Interviewer: The target is Avd, a diversity-generating retroelement protein from Aliarcobacter: MENRYFLIEKKIKDLISYINIYSKHLPKHEKYVLGEKLRRLSYEILELAITVNKKVFKKTDLTQLNIKHEILRQLVEVSYDLGYVDKVQRYHHLSLLIDELGKMIGSWIKKLPKSGEN

The starting binder is an antibody Fv: VH: EVQLQESGPGLVKPSETLSLTCTVSGDSSSKSLLNWIRQPPGRALEWMGYITNNGNTSYSLSLRSRITISRDTSKNQYSLRLSSVTAADTAMYYCALLEHRINALLYWGQGTTVTVSS VL: DIVLTQSPSSLSASVGDRVTITCRASESISESWFNFLHWFQQKPGKAPKLLIYLRYRLASGVPSRFSGSGSGTDFTLTISSLQPEDFATYYCQQNSDDPLTFGQGTKLEIK

Here is the predicted structure of the unmutated complex.
């Protein structure tokens, strides 16, 4: 299970790096609002992944990780729908990174004991 | 299942405007890009441009002065207009959707042949 | 514009052969963990069909004898055991940056 966490951590750090690039290209008035929210959320995702990895009982924090991931996806979609993206490939690339992380989080959830054990 | 169908006149006189319609049926994502791609007889595929759901366009440099891609929001239809055509514009014309979740041109119409001749 | 150069332009092969086709980009089309290089198959009179997306991922319904590899500027499509239905023209395509571009094509003919 160590290899799963290292891969997830790597992907989250790649996601953080790209969110910083993505946020630089938002309209000036959103860099401190939406851009800040995207960056903060990506940091919270890393914090939750570390927390899940260190805890014996993982279900609560892994659920929060999954929720924060979905919120990130939706806010990135909002940035695209509001027309804040001048290069569509930046949105598509970020969407791919978010989708890859989502698959890894989903796999992590499936490995937890079913009947309420962590 | 997404299906695309090109339609329009198969013969256009030199110096006139080539006009084609792409009709999209099925449940496509609002984040996907509608592309026009052409292929002269016996030649390679040539990307012409795309339009986003928001109406933003991107065109190949060689065609930029002559091309317009537009969307009819009421009919789920897309239009290609190419002005001042010559024999060099004789080709098979395709519409294709770049599906955002895989970041690739997944759905293609069957194509329609346009001949530029007196 | 990112220019894609395919090699060879054409080749002849027999059923059962292992075939490789290369695509070279004029600049890197890799970013983060993705390679924005796709492969298409086109038979005469038909629209192109997506074979492989993002360098190595098989499109739905594509046989496993097709595979993609490479990174940066150099990419390869491999057919591990050529079948009669694989005789076609193959194109690479990038969408790392606008404008989207295609390679010039590789025609694969029966020997």
């Amino acid at each position: 299970m160590e290899n799963r966490y290292f891969l997830i951590e790597k992907k989250i750090k790649d996601l953080i790096s790209y969110i910083n690039i993505y946020s630089k290209h938002l309209p000036k008035h959103e860099k401190y609002v939406l851009g800040e929210k995207l960056r903060r959320l990506s940091y919270e995702i890393l914090e939750l992944a570390i927390t899940v990895n260190k805890k014996v009982f993982k279900k609560t924090d892994l659920t929060q990780l999954n929720i924060k991931h979905e919120i990130l996806r939706q806010l990135v979609e909002v940035s695209y729908d509001l027309g804040y993206v001048d290069k569509v490939q930046r949105y598509h690339h970020l969407s791919l990174l978010i989708d890859e992380l989502g698959k890894m989080i989903g796999s992590w959830i499936k490995k937890l004991p079913k009947s309420g054990e962590n | 299942e997404v299906q695309l169908q090109e339609s329009g006149p198969g013969l256009v006189k030199p110096s006139e405007t080539l006009s084609l319609t792409c009709t999209v049926s099925g449940d496509s994502s609002s984040k996907s890009l509608l592309n026009w791609i052409r292929q002269p007889p016996g030649r390679a595929l040539e990307w012409m441009g795309y339009i986003t759901n928001n109406g933003n366009t991107s065109y190949s440099l060689s065609l930029r002065s002559r091309i317009t891609i537009s969307r009819d929001t009421s009919k789920n239809q897309y239009s290609l207009r190419l002005s001042s055509v010559t024999a060099a514009d004789t080709a098979m014309y395709y519409c294709a959707l770049l599906e955002h979740r895989i970041n690739a041109l997944l759905y293609w119409g069957q194509g329609t042949t346009v001949t530029v001749s007196s | 514009d990112i220019v894609l150069t395919q090699s060879p332009s054409s080749l002849s092969a027999s059923v059962g052969d292992r075939v490789t086709i290369t695509c070279r980009a004029s600049e890197s089309i890799s970013e983060s963990w993705f390679n924005f290089l796709h492969w298409f198959q086109q038979k005469p009179g038909k629209a192109p069909k997506l074979l492989i997306y993002l360098r190595y991922r098989l499109a739905s319904g594509v046989p496993s004898r097709f595979s993609g590899s490479g990174s940066g500027t150099d990419f390869t499509l491999t057919i591990s055991s050529l079948q009669p239905e694989d005789f076609a023209t193959y194109y690479c395509q990038q969408n790392s940056d606008d404008p989207l571009t295609f390679g010039q094509g590789t025609k694969l003919e029966i020997k």

Where does it sit?

Designer: On a mostly helical face, where Avd's Val88, His92, His93, Leu96 and Leu97 are flanked by charged residues such as Asp14, Asp81, Lys87 and Glu100. Binder residues are marked HC or LC, for heavy or light chain, and numbered sequentially along each; unmarked residues are Avd's. All structures and effects come from comparing predicted interfaces, not from measurement.

Interviewer: What does HC L98V + LC F34L do?

Designer: HC Leu98 grazes His92, while LC Phe34 lies against His93, Leu96, Leu97 and Glu100. Predicted affinity decreases sharply from the starting design, our incumbent. The mutant has no reliable pose, so lost packing from two smaller side chains is only a guess.

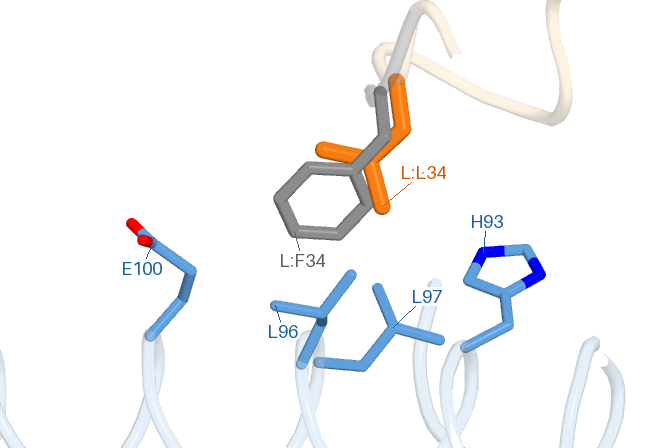
LC F34L laid onto the earlier pose, with the old side chain gray, the new one orange, and Avd's His93, Leu96, Leu97 and Glu100 blue. Only one of the repeated predictions is pictured each time, with dashes for its possible hydrogen bonds; only those that persist from model to model count as bonds in the text.

Interviewer: And HC R101N + LC F34H?

Designer: HC Arg101 brushes Leu96 and Asp99, and LC Phe34 covers the same patch as before. Computed binding goes far down, again without a dependable pose. Polar histidine may suit Avd's leucines poorly, though either mutation could be responsible.

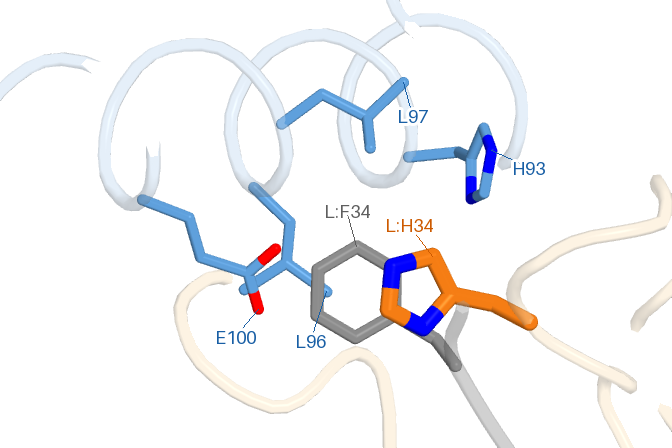
LC F34H beside Avd's His93, Leu96, Leu97 and Glu100.

Interviewer: What about HC T52I + HC L98Y?

Designer: HC Thr52 just reaches Tyr80 and Val88, as HC Leu98 does His92. Predicted affinity is much lower. The extra bulk might not fit, but the placement is too uncertain to tell.

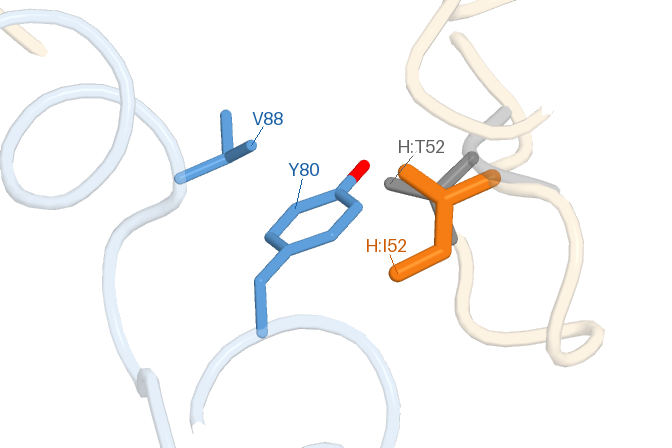
HC T52I near Avd's Tyr80 and Val88.

Interviewer: How does HC N54Q + LC E31I fare?

Designer: HC Asn54 skims Tyr80 and Asp81, and LC Glu31 rests on His93. Predicted affinity increases, making this the incumbent. HC Gln54 lies against Tyr80 and hydrogen-bonds to the backbones of Tyr80 and Asp81, while LC Ile31 adds contact with Tyr18. Nearby, HC Asn53 bonds to Tyr80 and HC Lys31 gains a salt bridge to Glu77. Longer polar reach and added nonpolar packing may both help.

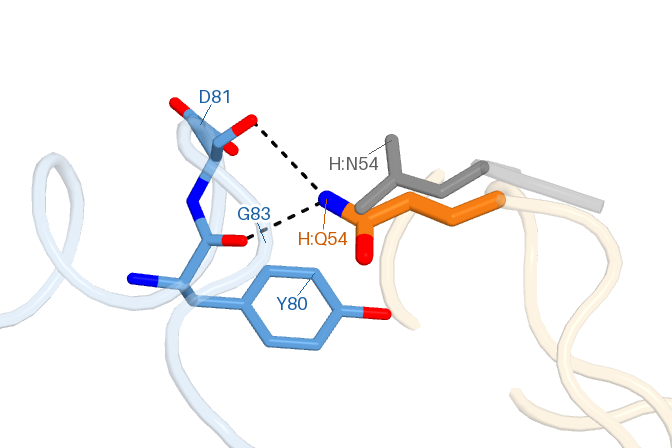
HC N54Q with Avd's Tyr80, Asp81 and Gly83.

Interviewer: What happens with HC L98Y + LC D98E?

Designer: Both original residues lightly touch Gln89, and HC Leu98 also grazes His92. Computed binding goes down. HC Tyr98 now presses on His92 and LC Glu98 on Lys87 and Gln89, but HC Asn53 and HC Gln54 lose their hydrogen bonds to Tyr80. The larger residues may nudge that loop out of position.

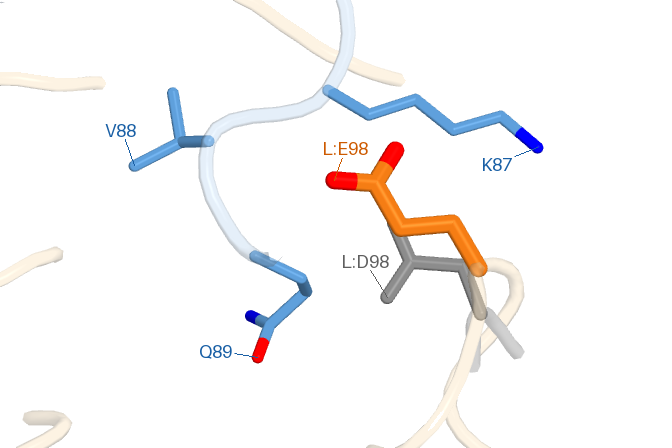
LC D98E with Avd's Lys87, Val88 and Gln89.

Interviewer: And HC T52M + LC R57H?

Designer: HC Thr52 now sits against Val88, and LC Arg57 forms a salt bridge with Glu100, close to the like-charged Lys103. Predicted affinity decreases greatly. HC Met52 adds packing with Tyr80, but LC His57 holds no stable contact, and HC Lys31 loses its links to Asp81 and His92. Losing two salt bridges probably outweighs the packing.

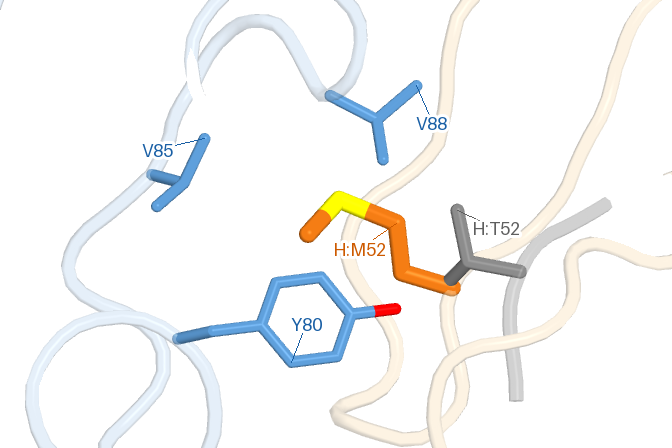
HC T52M among Avd's Tyr80, Val85 and Val88.

Interviewer: What of HC L98Y + LC F36T?

Designer: HC Leu98 skirts Gln89 and His92, while LC Phe36 covers His93 and Leu96. Predicted affinity is far lower, and no trustworthy pose emerges. Threonine may be too small to replace the ring, although every mutant carrying HC Tyr98 has fared poorly.

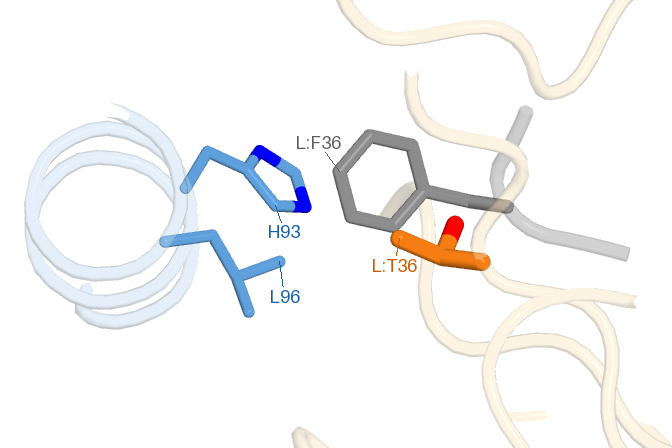
LC F36T beside Avd's His93 and Leu96.

Interviewer: How about HC H100Y + LC F34L?

Designer: HC His100 leans on His92, and LC Phe34 on Leu96, Leu97 and Glu100. Computed binding goes up, and both mutations join the incumbent. HC Tyr100 contacts Tyr91, His92 and Ser95, with hydrogen bonds to Tyr91 and Ser95 that plausibly contribute. LC Leu34 still meets both leucines, suggesting that the earlier loss with LC F34L depended on HC L98V or on that background.

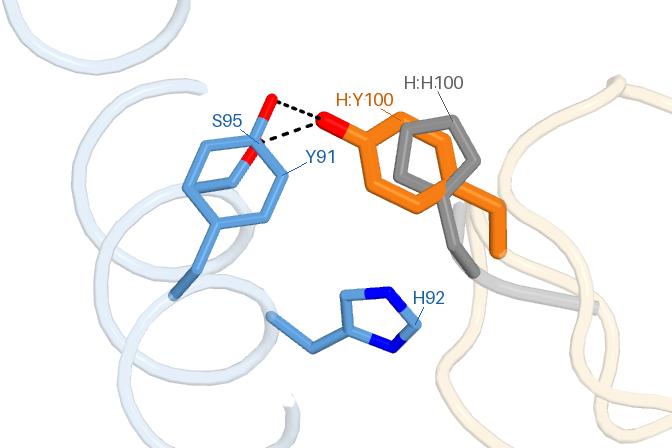
HC H100Y with Avd's Tyr91, His92 and Ser95.

Interviewer: What does LC I31L + LC S32Q give?

Designer: LC Ile31 touches Tyr18 and His93. LC Ser32 touches Asp14 and Leu97 and bonds to the Asp14 backbone. Predicted affinity is lower. Those contacts survive, and LC Leu31 even adds Leu97, but HC Tyr100 loses both hydrogen bonds. The cost may come from a shift across the interface.

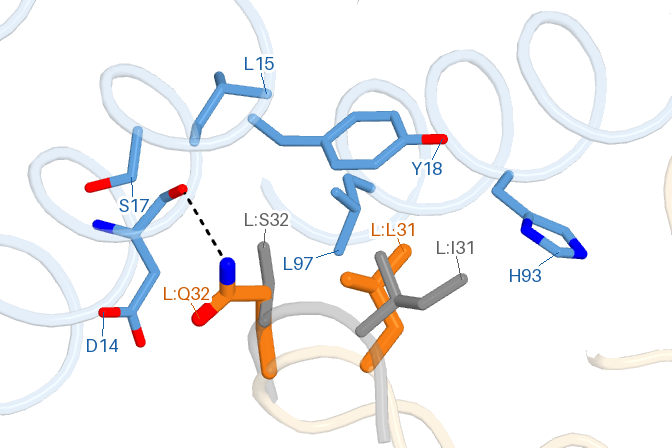
LC I31L + LC S32Q near Avd's Asp14, Tyr18, His93 and Leu97.

Interviewer: And HC T52S + HC N53Q?

Designer: HC Thr52 rests on Val88, and HC Asn53 hydrogen-bonds to Tyr80. Computed binding is essentially unchanged, so the incumbent stays. Both contacts fade, but HC Asn56 meets Val88, and HC Leu33 and HC Tyr50 meet Gln89, which may compensate.

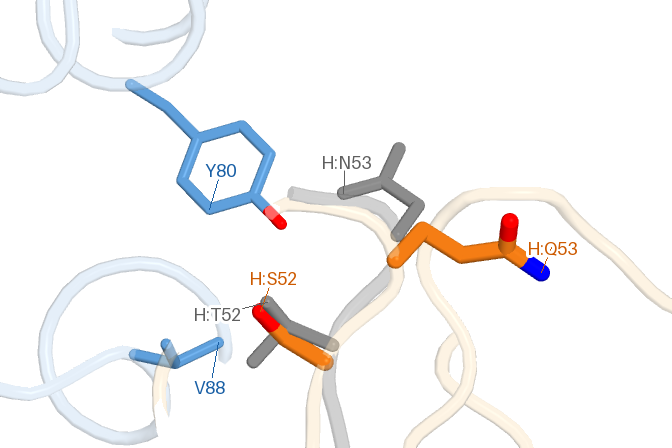
HC T52S + HC N53Q beside Avd's Tyr80 and Val88.

Interviewer: What comes of HC Y100W + LC L100Q?

Designer: HC Tyr100 engages Tyr91, His92 and Ser95, whereas LC Leu100 only brushes Gln89. Predicted affinity decreases. LC Gln100 remains marginal, and HC Trp100 keeps only His92, perhaps because its larger ring lacks tyrosine's hydroxyl.

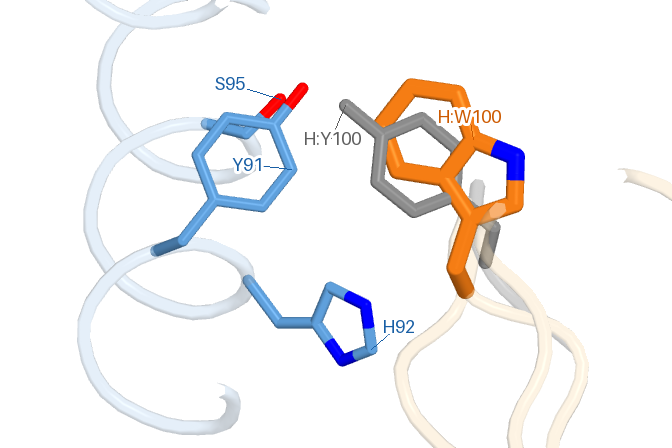
HC Y100W with Avd's Tyr91, His92 and Ser95.

Interviewer: How does HC L33I + LC D98W compare?

Designer: HC Leu33 lies against Val88 and His92, and LC Asp98 grazes Gln89. Computed binding goes down steeply. HC Ile33 keeps both partners, and LC Trp98 gains packing and a backbone hydrogen bond with Gln89. However, neighbouring LC Asp97 loses its salt bridge to Lys87, a possible cause of the drop.

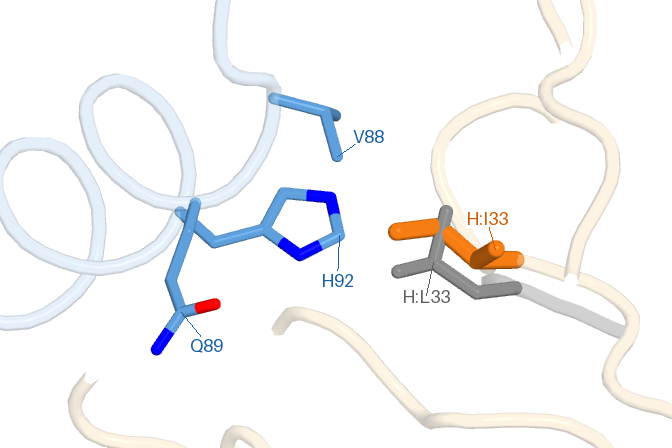
HC L33I near Avd's Val88, Gln89 and His92.

Interviewer: What about HC I102S + LC S32R?

Designer: HC Ile102 hardly reaches Leu96, and LC Ser32 contacts Asp14 and Leu97. Predicted affinity holds about level, leaving the incumbent in place. LC Arg32 adds contact with Ser17 and Tyr18 and a hydrogen bond to Ser17. HC Arg101 pairs with Asp99 but also nears the like-charged Arg73. That repulsion or the loss of isoleucine might offset the gains.

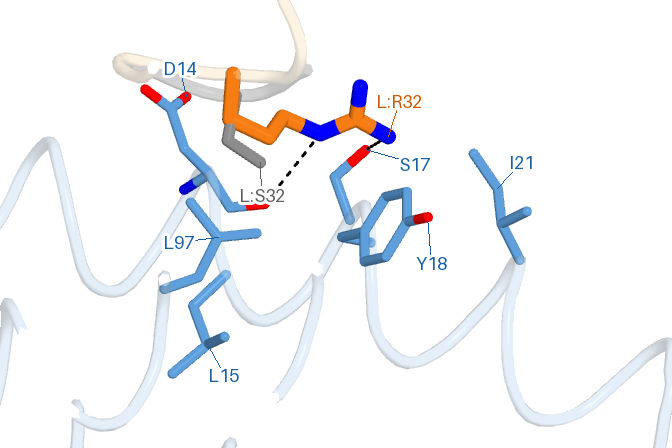
LC S32R among Avd's Asp14, Ser17, Tyr18 and Leu97.

Interviewer: And HC T52L + LC F36L?

Designer: HC Thr52 meets Val88, and LC Phe36 spans His93 and Leu96. This mutant's predicted affinity is lower. HC Leu52 retains Val88, but LC Leu36 loses Leu96, and heavy-chain hydrogen bonds from HC Asn53 to Tyr80 and HC Tyr100 to Tyr91 disappear. The ring's breadth may matter, though the pair cannot be separated.

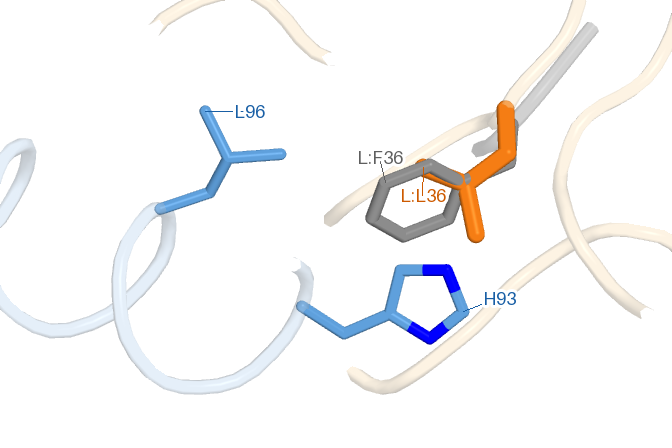
LC F36L beside Avd's His93 and Leu96.

Interviewer: What happens with LC S32R + LC N95T?

Designer: LC Ser32 contacts Asp14 and Leu97, and LC Asn95 bonds through its backbone to His93. Predicted affinity increases, and this becomes the incumbent. LC Thr95 keeps that bond, LC Arg32 again reaches Ser17 and Tyr18, and HC Arg101 again pairs with Asp99 near Arg73. HC Asn103 gains a hydrogen bond to Gln89. Since LC S32R brings no net gain alongside HC I102S, its partner seems to matter, though the contacts do not settle why.

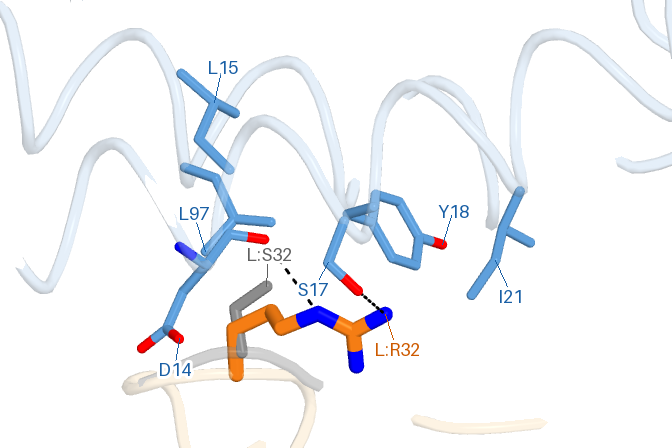
LC S32R with Avd's Asp14, Ser17, Tyr18 and Leu97.

Interviewer: Which design comes out best overall?

Designer: The one with HC N54Q + HC H100Y + LC E31I + LC S32R + LC F34L + LC N95T. Its interface is confidently modelled, and its predicted affinity is far higher than at the start: VH: EVQLQESGPGLVKPSETLSLTCTVSGDSSSKSLLNWIRQPPGRALEWMGYITNQGNTSYSLSLRSRITISRDTSKNQYSLRLSSVTAADTAMYYCALLEYRINALLYWGQGTTVTVSS VL: DIVLTQSPSSLSASVGDRVTITCRASESISIRWLNFLHWFQQKPGKAPKLLIYLRYRLASGVPSRFSGSGSGTDFTLTISSLQPEDFATYYCQQTSDDPLTFGQGTKLEIK

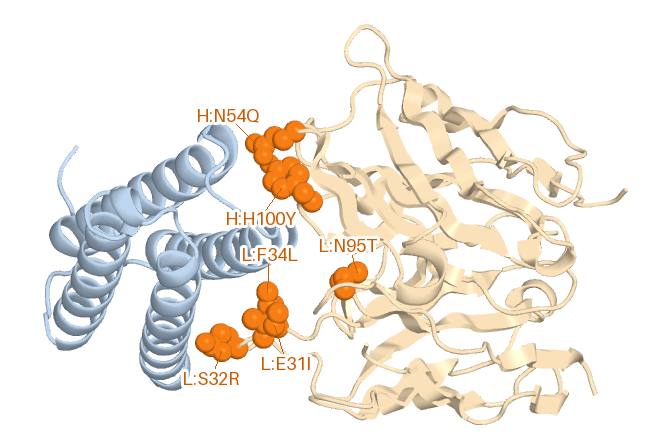
The final complex, with Avd pale blue, the binder pale orange and the side chains that differ from the start as orange spheres.

Interviewer: So what does Avd want from a binder?

Designer: The predictions favor nonpolar and aromatic cover over the centre: HC Leu33 on Val88 and His92, LC Leu34 on Leu96 and Leu97, and LC Phe36 across His93 and Leu96. They also favor HC Tyr100 against His92, although its bonds to Tyr91 and Ser95 are absent from the final model.

Around that centre, they favor complementary charges: HC Lys31 with Glu77 and Asp81, LC Arg57 with Glu100, and LC Asp97 with Lys87. Long polar side chains extend the interface, with HC Gln54 reaching the Tyr80 backbone and LC Arg32 reaching Ser17, while nonpolar LC Ile31 meets Tyr18.

They disfavor mutants that break those salt bridges, replace HC Leu98, enlarge HC Thr52 or shrink LC Phe36. Because the mutations come in pairs, each of these single-position preferences remains an inference.